# Substitutions in a minibinder against a NusG-like protein

Target, a NusG-like N-terminal domain-containing protein from Oscillospiraceae: MVRWYVLQVTTGQETGVRDALQTLGIRAAVPREERAIRSGGGWTTKVYTLLPGYVFLALEYSAENYYRVKAIPHVLRFLGPNGLSPSYLTHLEVEWLRLLDNGGEVLKPSRVETLPEGGVRIVEGVLRHFPVSRIDLDKRARRAKVEISLCGELKTLTLSTEGGEDEDESS

Starting binder, 84 residues: SEEEEQQEKNEKLFEKFFKKVAKDFKGKFTEEEVDKIKDILKEDFDYFMKQNAGVSSETEEEKYYRYYIIFSQYFYAMLVKKNQ

Backbone model:
Amino acid sequence: MVRWYVLQVTTGQETGVRDALQTLGIRAAVPREERAIRSGGGWTTKVYTLLPGYVFLALEYSAENYYRVKAIPHVLRFLGPNGLSPSYLTHLEVEWLRLLDNGGEVLKPSRVETLPEGGVRIVEGVLRHFPVSRIDLDKRARRAKVEISLCGELKTLTLSTEGGEDEDESS
Amino acid sequence: SEEEEQQEKNEKLFEKFFKKVAKDFKGKFTEEEVDKIKDILKEDFDYFMKQNAGVSSETEEEKYYRYYIIFSQYFYAMLVKKNQ
Repeated sequence: MVRWYVLQVTTGQETGVRDALQTLGIRAAVPREERAIRSGGGWTTKVYTLLPGYVFLALEYSAENYYRVKAIPHVLRFLGPNGLSPSYLTHLEVEWLRLLDNGGEVLKPSRVETLPEGGVRIVEGVLRHFPVSRIDLDKRARRAKVEISLCGELKTLTLSTEGGEDEDESS
Repeated sequence: SEEEEQQEKNEKLFEKFFKKVAKDFKGKFTEEEVDKIKDILKEDFDYFMKQNAGVSSETEEEKYYRYYIIFSQYFYAMLVKKNQ
């Protein structure tokens, strides 16, 4: 049975490991996003890995496939209990991976609007899949924090935001 | 049988969390849809419990927070998917 697994890799080597996996015919994902960075008098965008040090792969787990993957430079381990089979992603975690991977494309920031009464609404983007009550939005920093499950543990994930009609704070 | 006692505790825990979360989405899903969601979350929950057996000193309050969030997120994701 094919499942999604998580590799711990040397931080900064995620896309290289993804590419090596794909050369072996193994589906792999490294979710990435565009993130607005304050630069001088304005904003620039840069691409960030959402989950540094991790690469996701779809694999029929076997000793043969384990050793094929472990032979790739910068692969440290499969996540999971020591001495047991590696952990695979749950149904919720696969849904998050699919959304965050965005078909292999870099995610764009989610667009938010401030409501007249002081609340917020997510107009566009991946944050639409989170209830607003579970989003810790920082419009000034153009970031939001949400909790996701990864291998049965909640992790805080930072995602980019932008205000559709918000004024440009720097110019 | 310690395994049987733990399994019974896990079943009670799952039912408690599922029931609480399902109330938050009352009227948003048919009974058939809720049953399918329950089957999926039960499978994920049982997997979580196996992966975490003997590993964590989580309090009951911490377990409640974690599973309430996870189940709520899944329900919400299915609601968004349904409405597309």

The binder's second helix lies along target residues Ser87 to His91. Its third helix faces the target helix bearing Leu92 and Trp96, the stretch from His129 to Arg134, and the strands and loop from Glu147 to Leu154. All structures and binding outcomes here are predictions, untested by experiment.

Each step modifies the working design, the best variant so far, and is compared with it.

## The target's strands and the Tyr88 loop

Q: Is binding to the target preserved in the I69F/I70S/Q73I variant?

A: No, predicted binding is reduced. On the binder's third helix, Ile69 rests against target Arg134 and Leu154, Ile70 meets Leu92, Ser149 and Leu154, and Gln73 touches Trp96 and hydrogen-bonds to the Glu147 backbone. The variant has no reliable pose. Losing nonpolar surface at 70 or the amide at 73 may matter, but the effects cannot be separated.

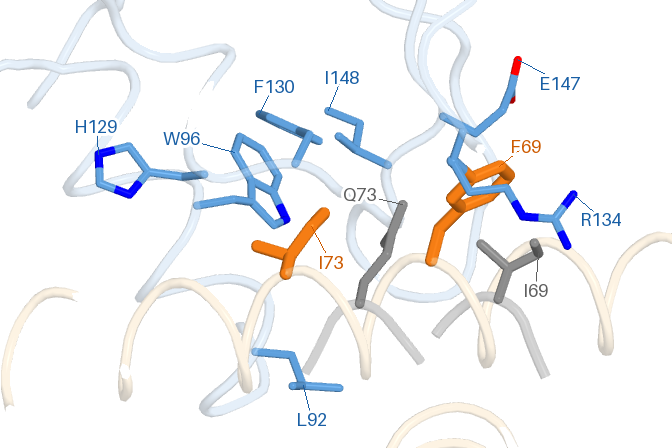
Q73I and I69F near target Trp96, Arg134 and Glu147, with old side chains gray, new ones orange and target residues blue. Throughout, dashed lines are the polar contacts of just the one model drawn; a bond that most other predictions lack is treated as absent in the text.

Q: Suppose Y47I is introduced into the binder. What happens to its binding?

A: It is predicted to weaken. Tyr47, on the second helix, lies against target Tyr88 and Thr90 and hydrogen-bonds to the Tyr88 backbone. The variant cannot be placed with confidence, perhaps because isoleucine has neither tyrosine's reach nor its hydroxyl.

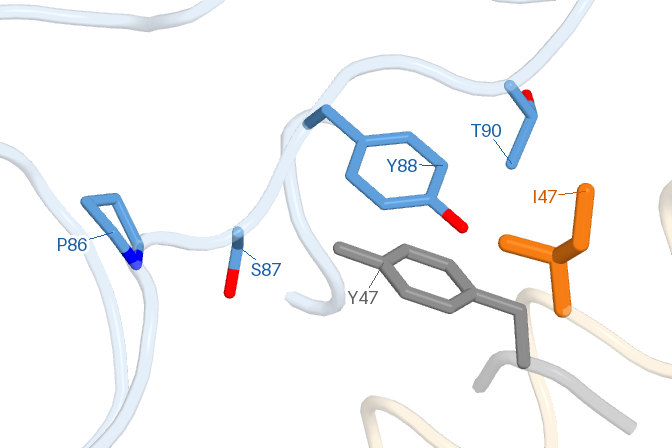
Y47I beside target Ser87, Tyr88 and Thr90.

Q: How should the Y65K variant rank against the working design in binding the target?

A: Above it in the predictions, so Y65K is carried forward. Tyr65, on the third helix, hydrogen-bonds to target Glu147 and touches Leu154. Lys65 has no lasting partner, and binder Gln73 also loses target Trp96. A positive charge near Glu147 may help, but the contacts do not explain the gain.

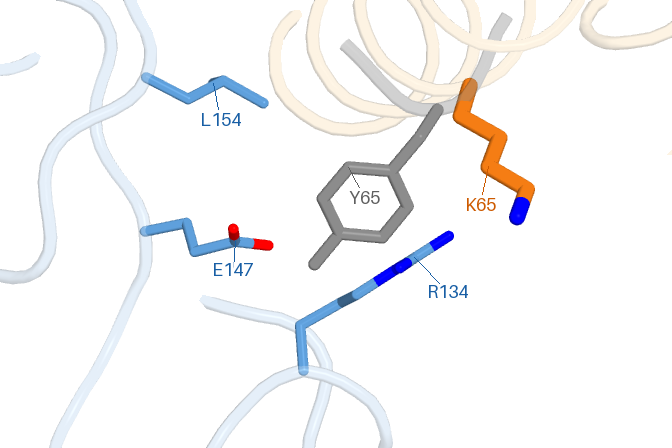
Y65K near target Arg134, Glu147 and Leu154.

Q: Is binding preserved with F48N?

A: Preserved and improved, as modelled, and F48N stays. Phe48, on the second helix, presses against target Thr90 and Gly152, whereas Asn48 only grazes them. A small amide may suit this surface of threonine and backbone better than a bulky nonpolar ring.

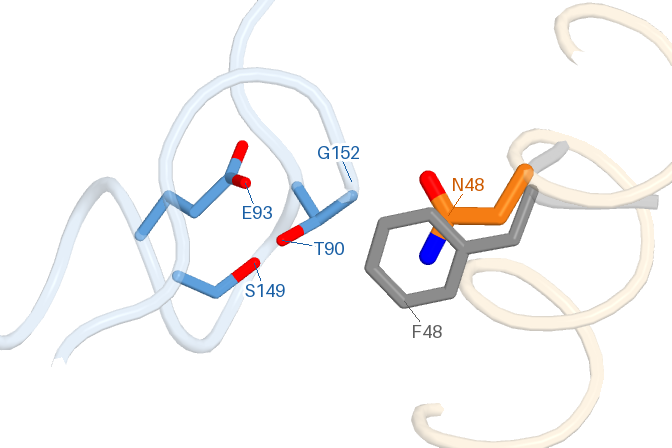
F48N beside target Thr90, Ser149 and Gly152.

## Around His91 and His129

Q: Suppose the binder carries D44S. What becomes of its binding?

A: It is expected to weaken sharply. Asp44, on the second helix, sits against target Thr90 and His91 and hydrogen-bonds to both the side chain and backbone of His91. No dependable pose emerges with serine, which is uncharged and probably too short to replace those bonds.

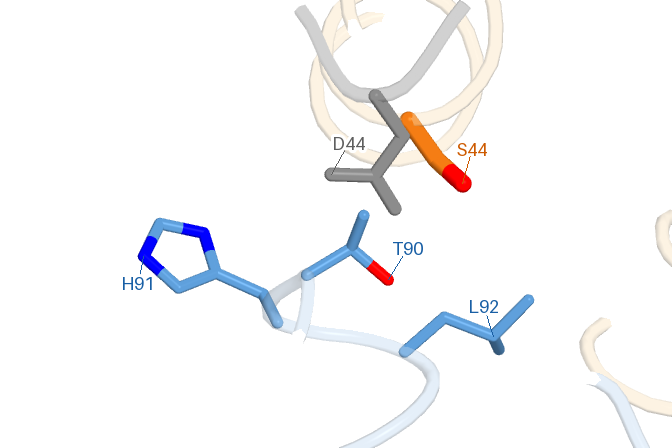
D44S beside target Thr90, His91 and Leu92.

Q: Where should Y76L rank against the working design?

A: Below it in predicted binding. Tyr76, on the third helix, covers target His129, Phe130 and Pro131. Leu76 meets the same residues, and binder Asp44 even gains a hydrogen bond to the target's Leu92 backbone. The contacts leave the loss unexplained, though a branched side chain may fit these rings less closely than a flat one.

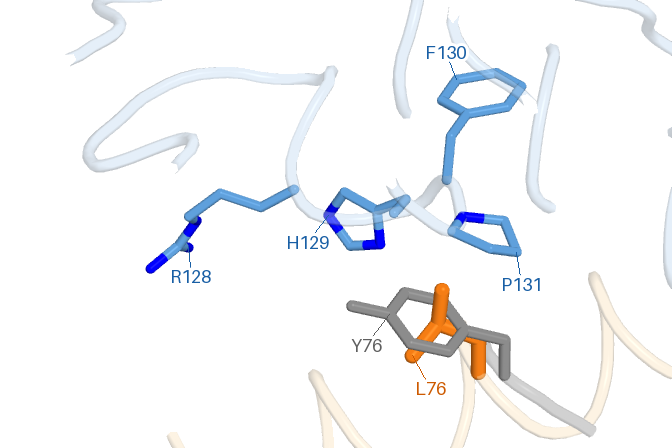
Y76L against target His129, Phe130 and Pro131.

Q: Does the Y76F variant preserve binding?

A: Yes, predicted binding is essentially preserved. Phe76 keeps the contacts with target His129, Phe130 and Pro131, suggesting that tyrosine's hydroxyl contributes little. Without a gain, the working design retains Tyr76.

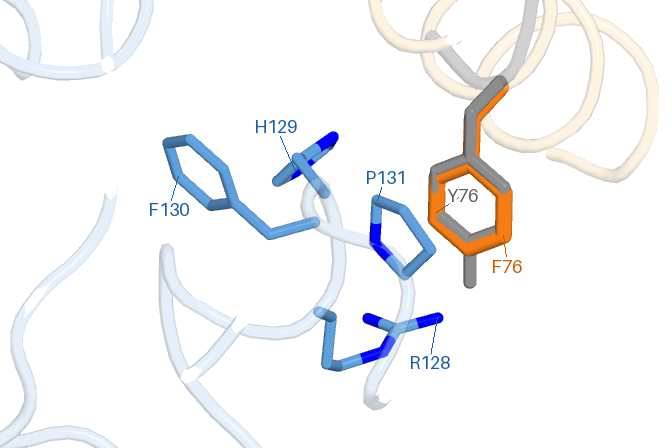
Y76F against target His129, Phe130 and Pro131.

Q: Suppose A77L is introduced. How does binding respond?

A: It is predicted to improve, and A77L joins the working design. Ala77, on the third helix, makes no consistent contact, while Leu77 reaches target Trp96 and His129. Binder Gln73 regains Trp96, and binder Asp44 adds a hydrogen bond to the target's Leu92 backbone. The larger nonpolar side chain probably fills space that alanine leaves empty.

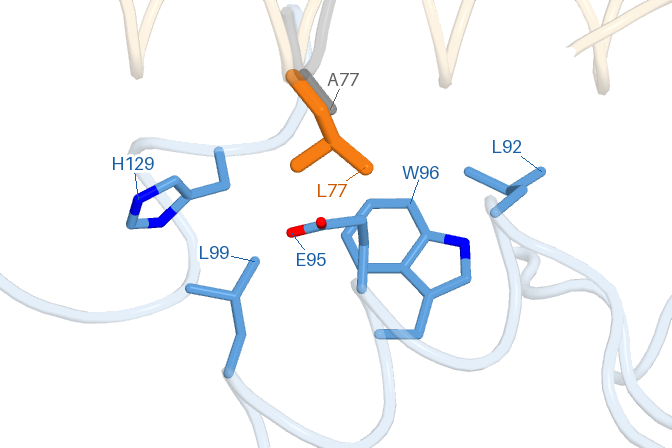
A77L among target Leu92, Trp96, Leu99 and His129.

## The stretch from Thr90 to Leu92

Q: How should Y47W/I70Y/Y74V rank against the working design?

A: Far below it in computed binding. Binder Trp47 touches target Ser87, Tyr88 and Thr90, but hydrogen-bonds to Tyr88's side chain instead of its backbone. Binder Tyr70 keeps isoleucine's contact with target Leu92 and adds hydrogen bonds to Thr90 and the Leu92 backbone. Binder Val74 retains target Leu92 but loses His91.

Elsewhere, binder Asp44 loses its bond to the Leu92 backbone, and binder Lys65 gains a salt bridge with target Glu147. The added contacts may not repay the lost ones, though no single substitution can be blamed.

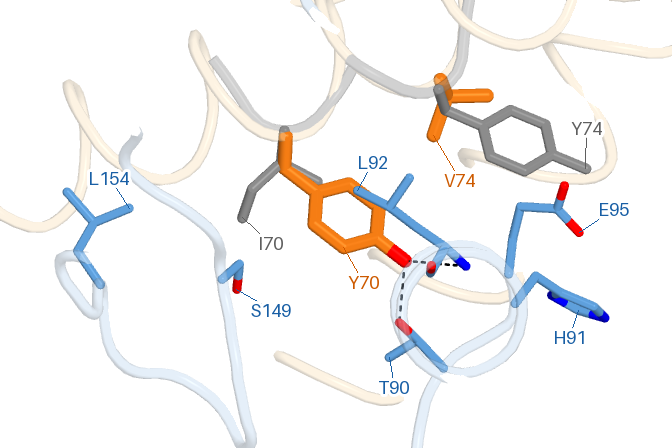
I70Y and Y74V near target Thr90, His91, Leu92 and Ser149.

Q: Is binding preserved in the E43L/D44Q/I69W variant?

A: No, predicted binding is greatly reduced. In the working design, Glu43 touches target His91, Asp44 hydrogen-bonds to His91 and the Leu92 backbone, and Ile69 meets Arg134 and Leu154. The variant has no trustworthy pose. Removing the acids beside His91 or adding bulk at 69 could each contribute.

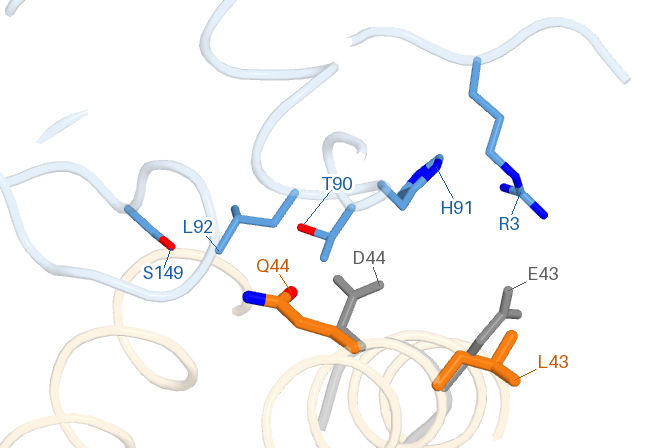
D44Q and E43L beside target Thr90, His91 and Leu92.

Q: Suppose D44Y is introduced. What happens to binding?

A: It weakens in the model. The binder shifts, and Tyr44 gives up aspartate's contacts with target Thr90, His91 and Leu92 to lie against Phe130 and Pro131, hydrogen-bonding to the Arg128 backbone. Tyrosine may be too large for the original site.

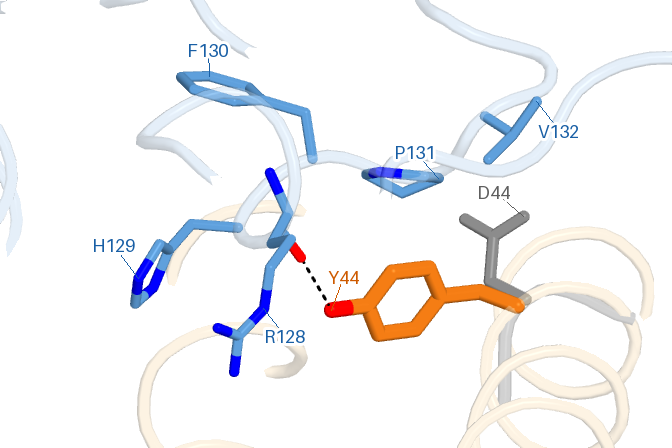
D44Y near target Arg128, Phe130 and Pro131, with the old binder overlaid on the new pose.

## The loops at Gly152 and Pro131

Q: Where should N52T rank against the working design?

A: Level with it in predicted binding, so Asn52 stays. Neither asparagine nor threonine at this second-helix position holds a contact with the target, which plausibly explains the indifference.

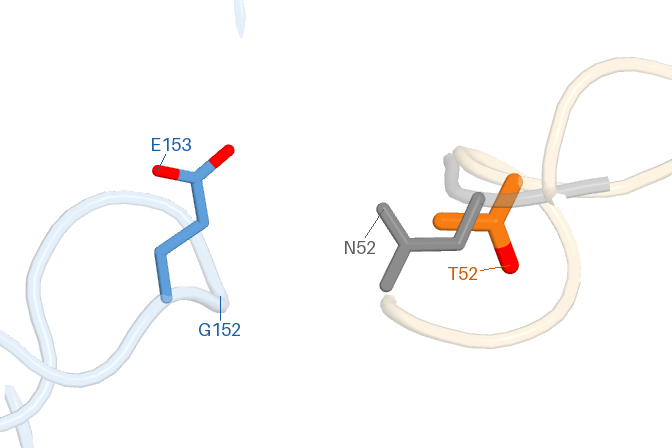
N52T near target Gly152 and Glu153.

Q: Is binding preserved with Y76I?

A: No, it is predicted to fall steeply. Ile76 still meets target His129, Phe130 and Pro131 and adds Trp96, but the binder moves. Its Asp24 and Phe25 reach target Pro131 and its Lys65 pairs with Glu147, while its Ile40 and Glu43 lose His91 and its Asp44 loses Thr90. Branching next to the backbone may fit poorly here and unsettle the second helix's contacts.

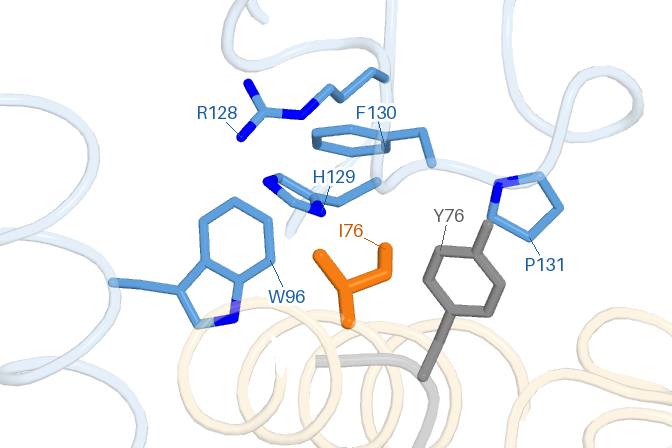
Y76I among target Trp96, His129, Phe130 and Pro131.

Q: Suppose the binder carries Y76M. How does its binding respond?

A: Little change is expected, and Tyr76 is retained. Met76 keeps the contacts with target His129, Phe130 and Pro131, and binder Gln73 gains a hydrogen bond to target Trp96. Flexible, unbranched methionine may follow this surface about as well as a ring does.

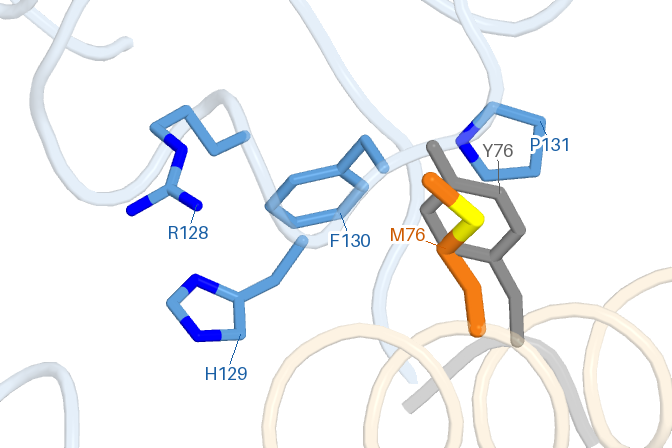
Y76M against target His129, Phe130 and Pro131.

## Between Thr90 and Ser149

Q: How should F17V/D44H/R66K rank against the working design?

A: Above it in predicted binding, and all three substitutions are kept. Binder His44 trades aspartate's hydrogen bonds to target His91 and Leu92 for bonds to Thr90 and Ser149, and lies against Thr90, Leu92 and Glu93. Binder Glu43 now hydrogen-bonds to His91. The binder's Ile40 gains target Leu92 and its Tyr47 gains Thr90, while its Gln73 loses Leu92 and Trp96 and its Lys81 no longer sits near the like-charged Arg98.

Binder position 17, on the first helix, has no steady partner on the target either way, and Lys66 repeats arginine's contacts with target Gly152 and Leu154. The contact changes centre on position 44, but D44H is never tested alone, so the gain belongs to the group.

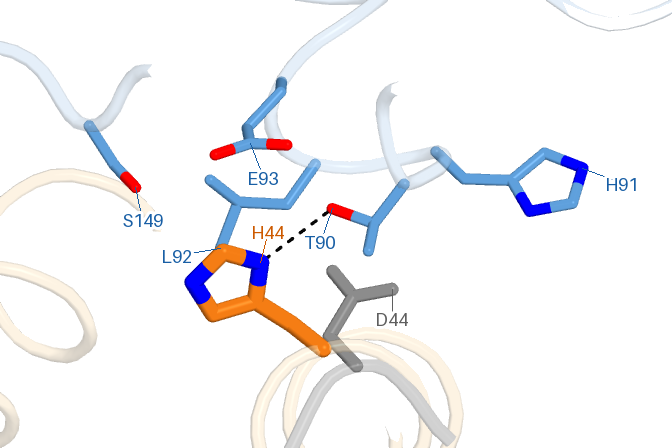
D44H among target Thr90, His91, Leu92, Glu93 and Ser149.

## The whole interface

The best design overall carries F17V/D44H/F48N/Y65K/R66K/A77L. Its interface is modelled with confidence, and it is predicted to bind far better than the starting binder.

Its sequence: SEEEEQQEKNEKLFEKVFKKVAKDFKGKFTEEEVDKIKDILKEHFDYNMKQNAGVSSETEEEKYKKYYIIFSQYFYLMLVKKNQ

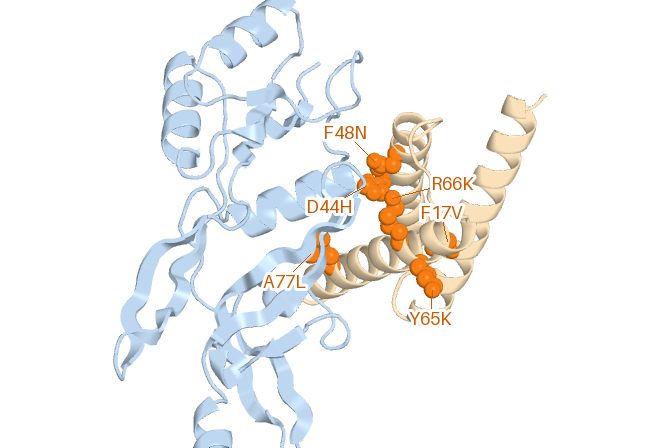
The final complex, with the target pale blue, the binder pale orange and side chains that differ from the start as orange spheres.

On the binder's second helix, the predictions favor well-placed hydrogen bonds. Position 44 works as aspartate, or as histidine alongside Val17 and Lys66. Tyr47 bonds to the target's Tyr88 backbone, Glu43 to His91 and Gln51 to Ser87. Position 48 does better as a small polar asparagine, which in the best design bonds to the target's Gly152 backbone.

On the third helix, they favor leucine at 77 against target Trp96 and His129, tyrosine, phenylalanine or methionine at 76, and lysine over tyrosine at 65. Binder Ile69, Ile70 and Tyr74 cover target Leu92 and Leu154, although they are only varied in groups, and binder Lys81 pairs with target Glu95.

The predictions disfavor serine or tyrosine at 44, isoleucine at 47, and leucine or especially isoleucine at 76. They also caution against prizing new contacts that come at the expense of the binder's hold on target Thr90 to Leu92.